# Designing a minibinder for an Rsd/AlgQ anti-sigma factor

The target is an Rsd/AlgQ family anti-sigma factor from Gammaproteobacteria. Its site is a largely helical surface where acidic side chains flank aromatic and aliphatic ones.

Target sequence: MKNGKLNAAQQWQNVDSLLRRWLAERQQLLSLFCSLSSAATETPPRTSAQPKIDRFCEILVDYVSAGHFEVYCELLDEGARRGARGSHEAAALYQQIVPTTAVALDFNDRYLRRAGCTNFAADLSELGQVLASRFDWEDELVRLLHLGSRAVA

Starting binder, 89 residues: SEEERRILERLAELAREMYRIHESPDYSLERLRELGAEFRELAPFVPVPKLGREFRRKFREEGMTFYIRLLFAVYQGSPEAFEEFLRAR

Predicted starting complex, target first:
Amino acid sequence: MKNGKLNAAQQWQNVDSLLRRWLAERQQLLSLFCSLSSAATETPPRTSAQPKIDRFCEILVDYVSAGHFEVYCELLDEGARRGARGSHEAAALYQQIVPTTAVALDFNDRYLRRAGCTNFAADLSELGQVLASRFDWEDELVRLLHLGSRAVA
Amino acid sequence: SEEERRILERLAELAREMYRIHESPDYSLERLRELGAEFRELAPFVPVPKLGREFRRKFREEGMTFYIRLLFAVYQGSPEAFEEFLRAR
């Protein structure tokens, strides 16, 4: 922000709009995960499941990319503008999120591309556990940097 | 700025060529080192969100995991981590 002329409410609203779109993508990802998880529990993945697996992988990688290269950056900038008290806590949350990205990328490489066709149910279950932790850390980051910014003590 | 836009375009060109080499039967680590060195030199001049949005747009259909790993290697990277990224297939 070159001039620093945007007011705080507008800056907050811009970040909030980004978050709403991002979290809508997370809901889409979760819906696909639940659908795939139900099918993997009942039977091995069928050829007819491949379009849904591909869609899940596409949304997964888009979601994690948007996190690292748009959302987290904007949250940290917002916290810095307000002199956020939780900068150490925010850095710790980010460090917890980072290794979960590798799990998502490896899953995507294995199942979107034709590499490694076995163990889908087990890999999906592991990914689900990793994503649950990641989403908790992301939610705390949002609470710390964005929702706390709106709150007046 | 206009300078940021020029550098962003160059970064996208570099990343596309690196991806092409990475996927080629004629894999060349030497060429990847040259392109990667220029990428690392230029990346600090573009805000990360701008680079991320451009790469998500350009690689949405193919190569997205490569570009995410490239950006991680650049922004989290010791020189050793970046070399490991280049050597990874």

The binder faces the site with helices 3 and 4. All structures and binding effects here, however plausible, are computed rather than measured. Each trial alters the template, meaning the best design so far.

## Helix 4 and its surroundings

Trial 1. Does Gln76Glu, in binder helix 4, damage the interface?

Result: No, it likely benefits binding. Glutamine only grazes target Tyr94 and Val98, whereas glutamate rests against Tyr94 and hydrogen-bonds to it. A carboxylate is a good acceptor for a tyrosine hydroxyl, which may explain the gain. Binder Phe72 also reaches target Val98. Glu76 joins the template.

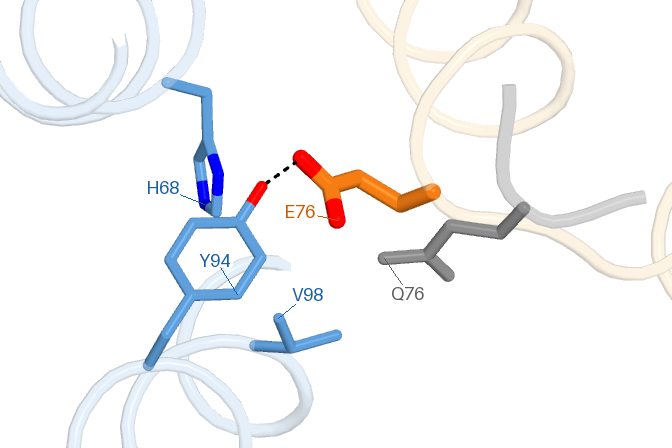
Gln76Glu near target His68, Tyr94 and Val98, with the old side chain gray, the new one orange and target residues blue. Dashes in these pictures mark polar contacts in a single prediction; the discussion ignores those that don't recur across predictions.

Trial 2. How does Thr65Arg, in helix 4, affect complex formation?

Result: Complex formation is predicted to be strongly disfavoured. Threonine nestles against target Val61, Leu105, Asn108 and Asp109, hydrogen-bonding to the aspartate. Arginine forms a salt bridge with Asp109 but gives up Val61 and Leu105, and binder Phe59 loses contacts too. This spot seems to suit a compact side chain.

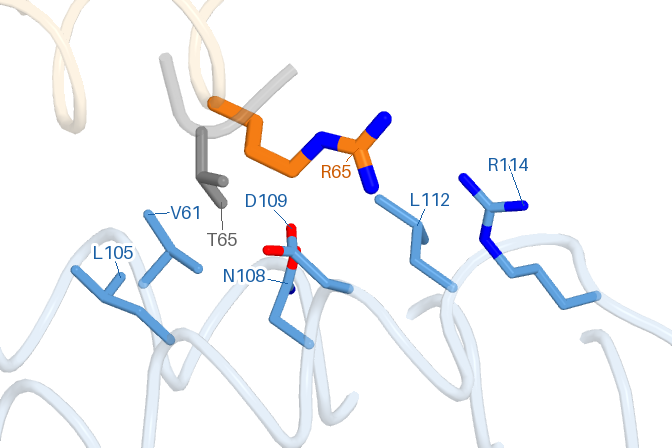
Thr65Arg among target Val61, Leu105, Asn108 and Asp109.

Trial 3. Would Arg56Gln/Arg69His/Leu71Trp/Glu76Gln, across helices 3 and 4, improve on the template?

Result: No, a major predicted setback, with no reliable placement on the target. In the template, Arg56 pairs with target Asp62 and Glu70, and Arg69 with target Asp106 and Asp109. Losing these charges is a plausible cause, but the variant also adds bulk beside target Phe69 and undoes Glu76.

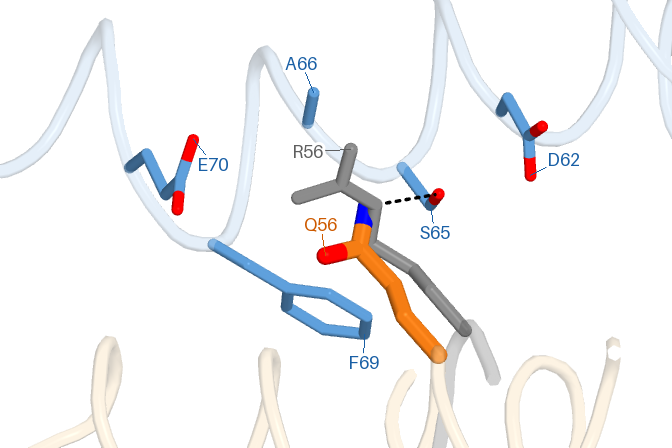
Arg56Gln beside target Asp62, Ser65, Ala66, Phe69 and Glu70.

## The supporting helices

Trial 4. Does Tyr19Leu/Ala73Leu/Ala81Glu, in helices 1, 4 and 5, enhance affinity?

Result: Yes, predicted affinity is enhanced. None of these positions steadily touches the target, before or after. Binder Arg56 and Ile68 gain contact with target Phe69, while binder Thr65 leaves target Leu105. The effect may work through the binder's fold, but the contacts do not settle it. All three substitutions are kept.

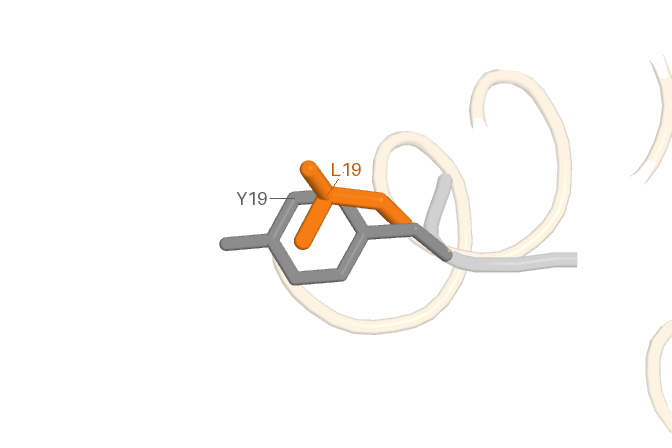
Tyr19Leu, with no target residue close enough to be drawn.

## Around the target's Phe69

Trial 5. Imagine the template with Val48Leu/Arg60Lys/Glu62Val, all in helix 3. How does its affinity compare?

Result: Predicted affinity is far lower. Leu48 covers target Phe69 and Cys73 as valine does, but Lys60 lacks arginine's salt bridge to target Asp62, and Val62 loses a faint contact with target Arg113. Binder Tyr75 also comes off target Phe69. No single substitution can be blamed.

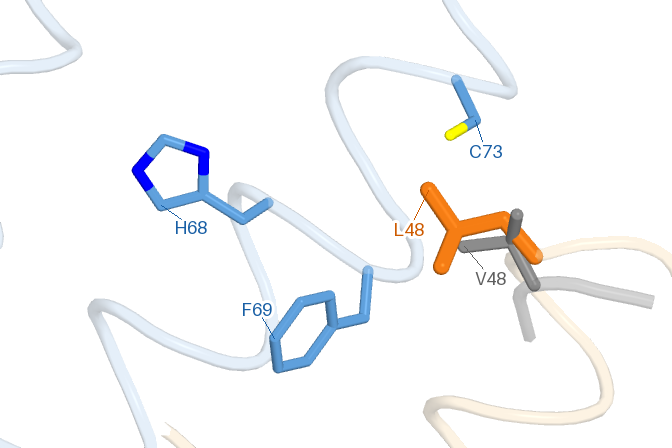
Val48Leu near target His68, Phe69 and Cys73.

Trial 6. Does Phe72Ser, in helix 4, harm the interface?

Result: Yes, binding likely suffers greatly. The phenyl ring lies against target His68, Val98 and Thr101, whereas serine merely brushes target Phe69. The binder shifts, and its Arg56 and Phe59 lose contacts. A small polar group apparently cannot fill the space of this hydrophobic anchor.

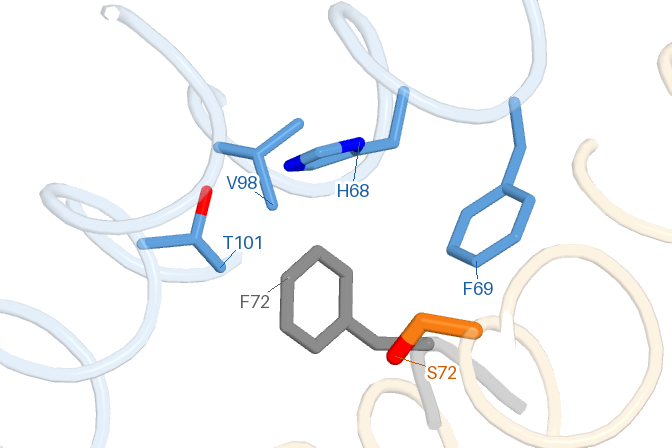
Phe72Ser among target His68, Phe69, Val98 and Thr101.

Trial 7. What does Glu61Lys/Glu62Pro/Glu76Gln/Glu81Ala, in helices 3 to 5, do to complex formation?

Result: It is predicted to be strongly disfavoured. Binder positions 61 and 81 stay clear of the target. Pro62 makes firmer contact with target Arg113, but proline can distort a helix, and binder Phe59 loses target Glu58 and Val61. Gln76 forfeits the hydrogen bond to target Tyr94, which trial 1 suggests is costly.

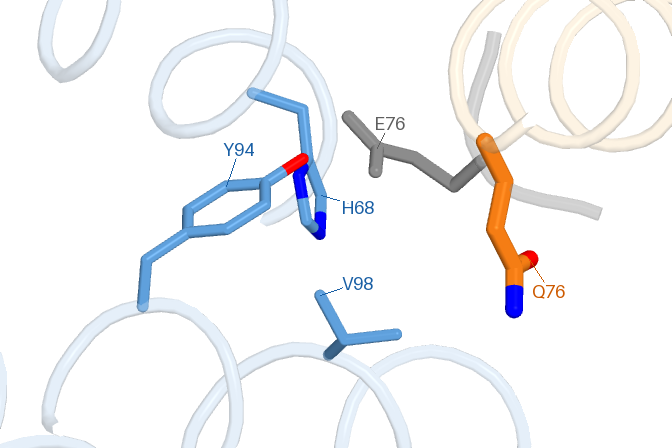
Glu76Gln near target His68, Tyr94 and Val98.

Trial 8. Would Ile68Ala/Leu71Thr/Tyr75Phe, along helix 4, make a better binder?

Result: No, a large predicted setback, leaving no trustworthy model of the complex. All three original side chains touch target Phe69, and Ile68 also meets target Val61 and Ser65. Shrinking positions 68 and 71 probably strips nonpolar cover from the ring, though the lost tyrosine hydroxyl is not tested separately.

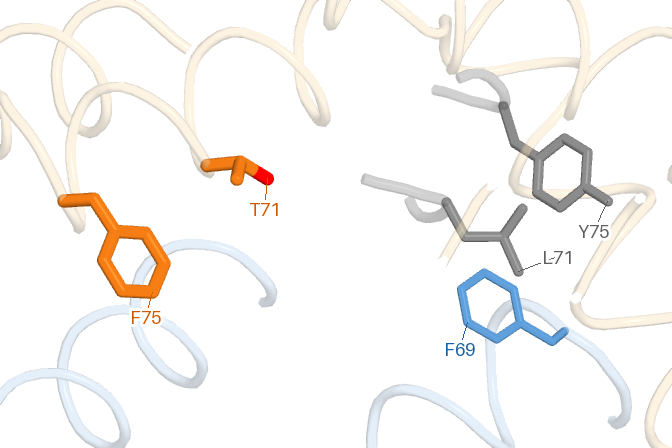
Tyr75Phe and Leu71Thr around target Phe69, with the variant laid onto the template's pose.

Trial 9. Does Arg53His/Arg69Phe/Phe72Ser/Glu76Val, in helices 3 and 4, raise affinity?

Result: No, predicted affinity is sharply diminished, and the binder's position becomes uncertain. Arg53 only skims target Glu70 in the template, but the other changes remove Arg69's salt bridges, the Phe72 ring and Glu76's hydrogen bond. Phe72Ser is already costly alone, so this says little about the rest.

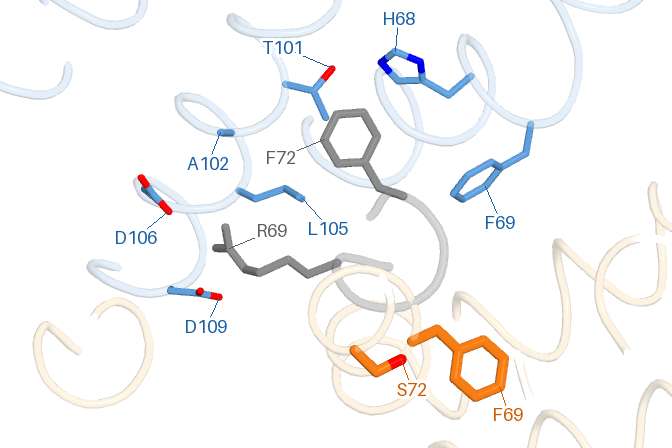
Arg69Phe and Phe72Ser, overlaid on the template's pose, near target His68, Phe69, Thr101, Leu105, Asp106 and Asp109.

Trial 10. Suppose the same helices carry Arg53Gln/Ile68Gln/Leu71Phe/Glu76Asn. How does affinity compare?

Result: It is expected to be much lower, and no dependable binding arrangement emerges. Gln68 puts a polar amide where isoleucine meets target Val61 and Phe69, and Phe71 may crowd that ring. Asn76 may be too short for target Tyr94, while position 53 loses its charge near target Glu70. Any of these could contribute.

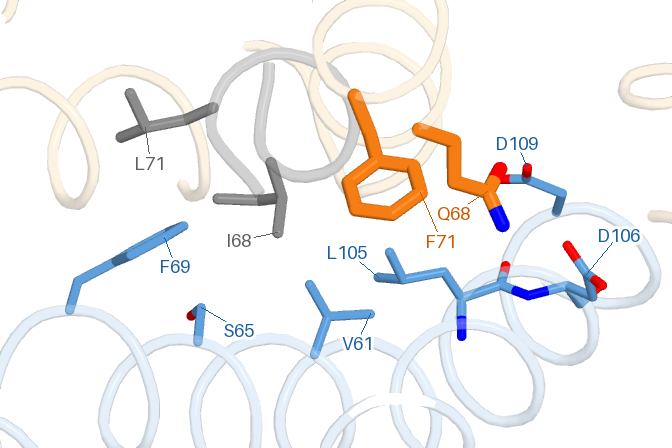
Ile68Gln and Leu71Phe, overlaid on the template's pose, near target Val61, Ser65, Phe69 and Leu105.

Trial 11. Does Leu51Ile/Glu62Thr/Met64Lys/Tyr75Ile, spanning helix 3, the following loop and helix 4, damage the interface?

Result: No, it likely benefits binding. Ile75 takes over tyrosine's contact with target Phe69, so an aliphatic group can serve there. Binder positions 51 and 64 have no lasting target contact either way, and position 62 still just brushes target Arg113. The contacts leave the gain unexplained. All four substitutions enter the template.

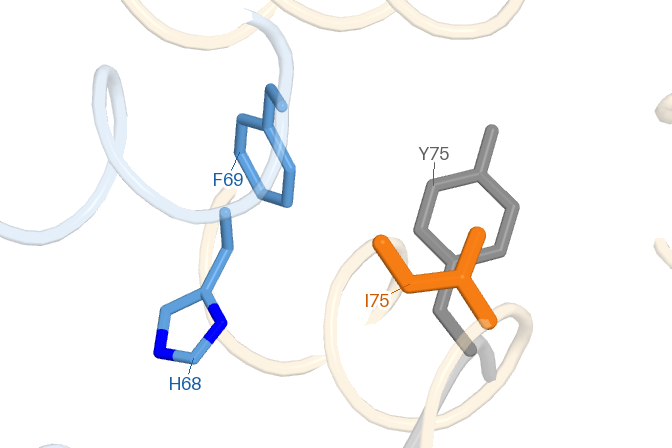
Tyr75Ile beside target His68 and Phe69.

## Helix 3 and its neighbours

Trial 12. How does Val48Arg/Glu61Arg/Lys64Met, in helix 3 and the loop, affect complex formation?

Result: It is predicted to be heavily disfavoured. Arg48 keeps valine's contact with target Phe69 and adds Cys73, but brings a charge to a nonpolar patch. Binder positions 61 and 64 remain off the target. Perhaps the fit is disturbed, since binder Arg56 leaves target Phe69 and binder Phe59 leaves target Glu58 and Val61.

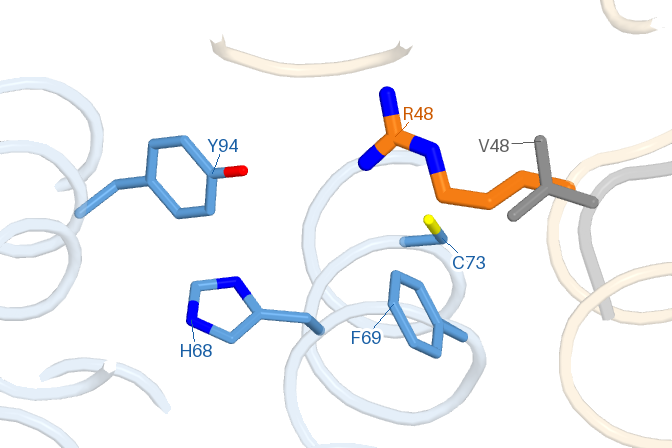
Val48Arg near target His68, Phe69, Cys73 and Tyr94.

Trial 13. Would Phe59Tyr/Arg69Glu/Glu76Trp, in helices 3 and 4, be an improvement?

Result: No, a severe predicted setback. Tyr59 gains a hydrogen bond to target Asn108 but loses Leu112. Trp76 trades the bond to target Tyr94 for one to the target's His68 backbone. Glu69 loses arginine's whole network: salt bridges to target Asp106 and Asp109, plus packing and a backbone hydrogen bond at Leu105. Repulsion from the aspartates is a likely contributor.

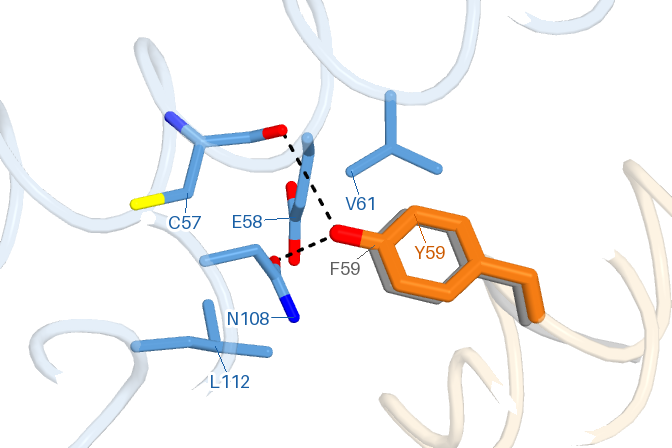
Phe59Tyr among target Cys57, Glu58, Val61, Asn108 and Leu112.

Trial 14. Does Arg60His, in helix 3, enhance affinity?

Result: No, predicted affinity is comparable. In this template, arginine only grazes target Asp62 and Arg113. Histidine leans on target Glu58 and Asp62 and hydrogen-bonds to the latter, but binder Arg53 loses its salt bridge to target Glu70 and binder Arg56 loses some packing. These effects may cancel, and Arg60 stays.

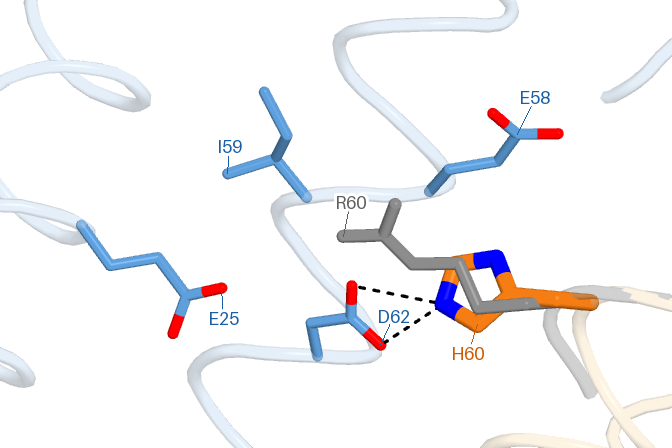
Arg60His near target Glu25, Glu58, Ile59 and Asp62.

## The middle of the interface

Trial 15. Imagine changing only Ile68Val, in helix 4. How does affinity compare?

Result: Predicted affinity is roughly unchanged. Valine, one carbon smaller, gives up target Ser65 and Leu105 but still touches target Phe69. That suggests the contact with the ring matters more here. The template keeps Ile68.

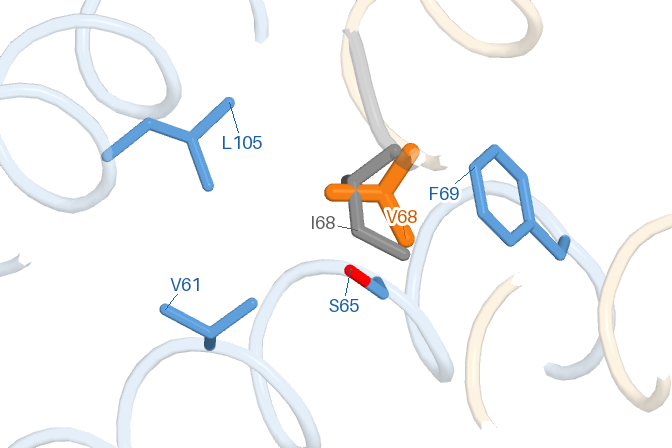
Ile68Val among target Val61, Ser65, Phe69 and Leu105.

Trial 16. Does Arg56Glu/Arg69Lys/Phe72Leu, in helices 3 and 4, hurt the interface?

Result: Yes, binding likely suffers badly, and the complex cannot be modelled with confidence. Glu56 reverses the charge that pairs with target Asp62 and Glu70, a probable source of repulsion. Lys69 stays positive but lacks arginine's broad hydrogen-bonding group, and Leu72 offers less surface than phenylalanine. Their separate costs are unknown.

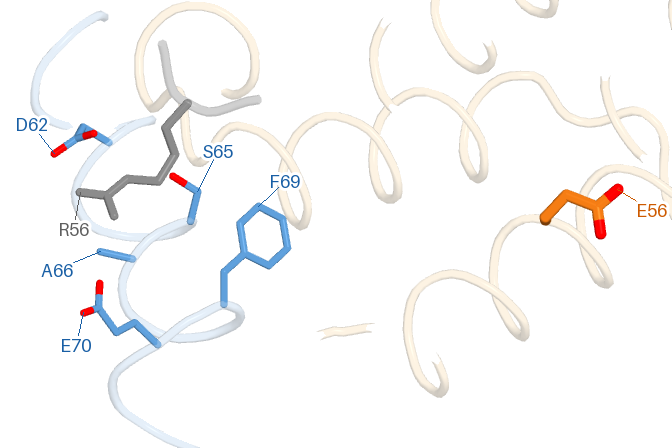
Arg56Glu, overlaid on the template's pose, near target Asp62, Ser65, Ala66, Phe69 and Glu70.

Trial 17. What does Pro49Lys/Arg56Asn/Leu71Lys, in the same helices, mean for complex formation?

Result: It is predicted to be strongly disfavoured, with no convincing docked position. Lys49 replaces a proline resting on target Glu70, Asn56 cannot form arginine's salt bridges, and Lys71 brings charge to leucine's contact with target Phe69. The latter two look chemically unsuitable, though neither is isolated.

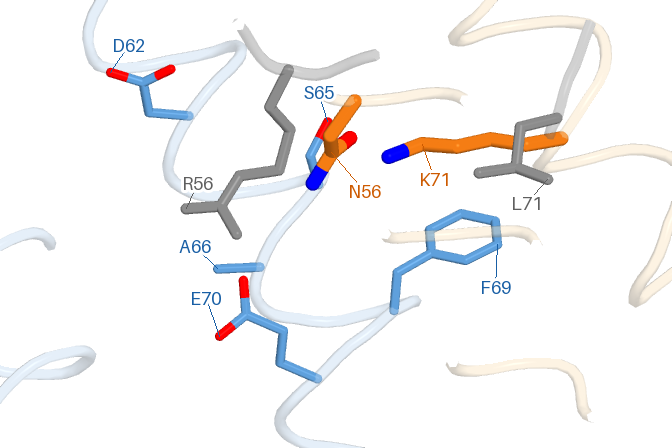
Arg56Asn and Leu71Lys near target Asp62, Ser65, Ala66, Phe69 and Glu70.

## What the target wants

The best design comes from trial 11 and carries Tyr19Leu/Leu51Ile/Glu62Thr/Met64Lys/Ala73Leu/Tyr75Ile/Gln76Glu/Ala81Glu. It is predicted to bind far better than the start, through a confidently modelled interface.

Final sequence: SEEERRILERLAELAREMLRIHESPDYSLERLRELGAEFRELAPFVPVPKIGREFRRKFRETGKTFYIRLLFLVIEGSPEEFEEFLRAR

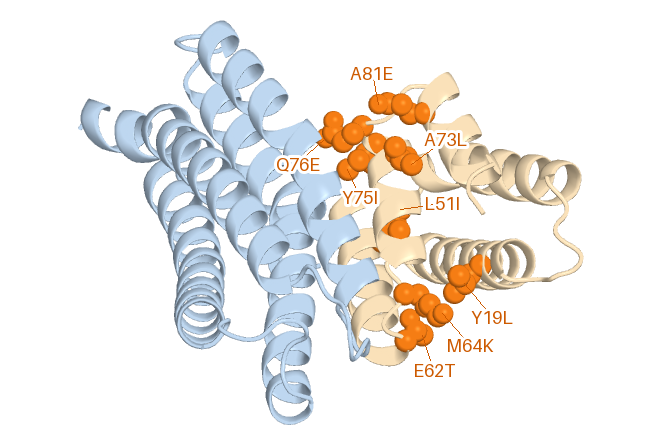
The final complex, with the target pale blue, the binder pale orange and side chains that differ from the start as orange spheres.

The predictions favour a nonpolar centre, with binder Val48, Ile68, Leu71 and Ile75 around target Phe69, and the large ring of binder Phe72 against target His68, Val98 and Thr101. Binder Phe59 covers a further patch at target Val61 and Leu112.

Around this centre, they favour binder Arg56 facing target Asp62 and Glu70, and binder Arg69 facing target Asp106 and Asp109, although neither arginine is tested alone. Single substitutions support a compact threonine at binder position 65 and a glutamate at 76 to accept a hydrogen bond from target Tyr94. Histidine at 60 and valine at 68 are each tolerated.

The predictions argue against a small polar residue at binder position 72 and a long charged one at 65. Less directly, they discourage removing or reversing the charges at 56 and 69, and replacing the nonpolar side chains around target Phe69 with polar ones.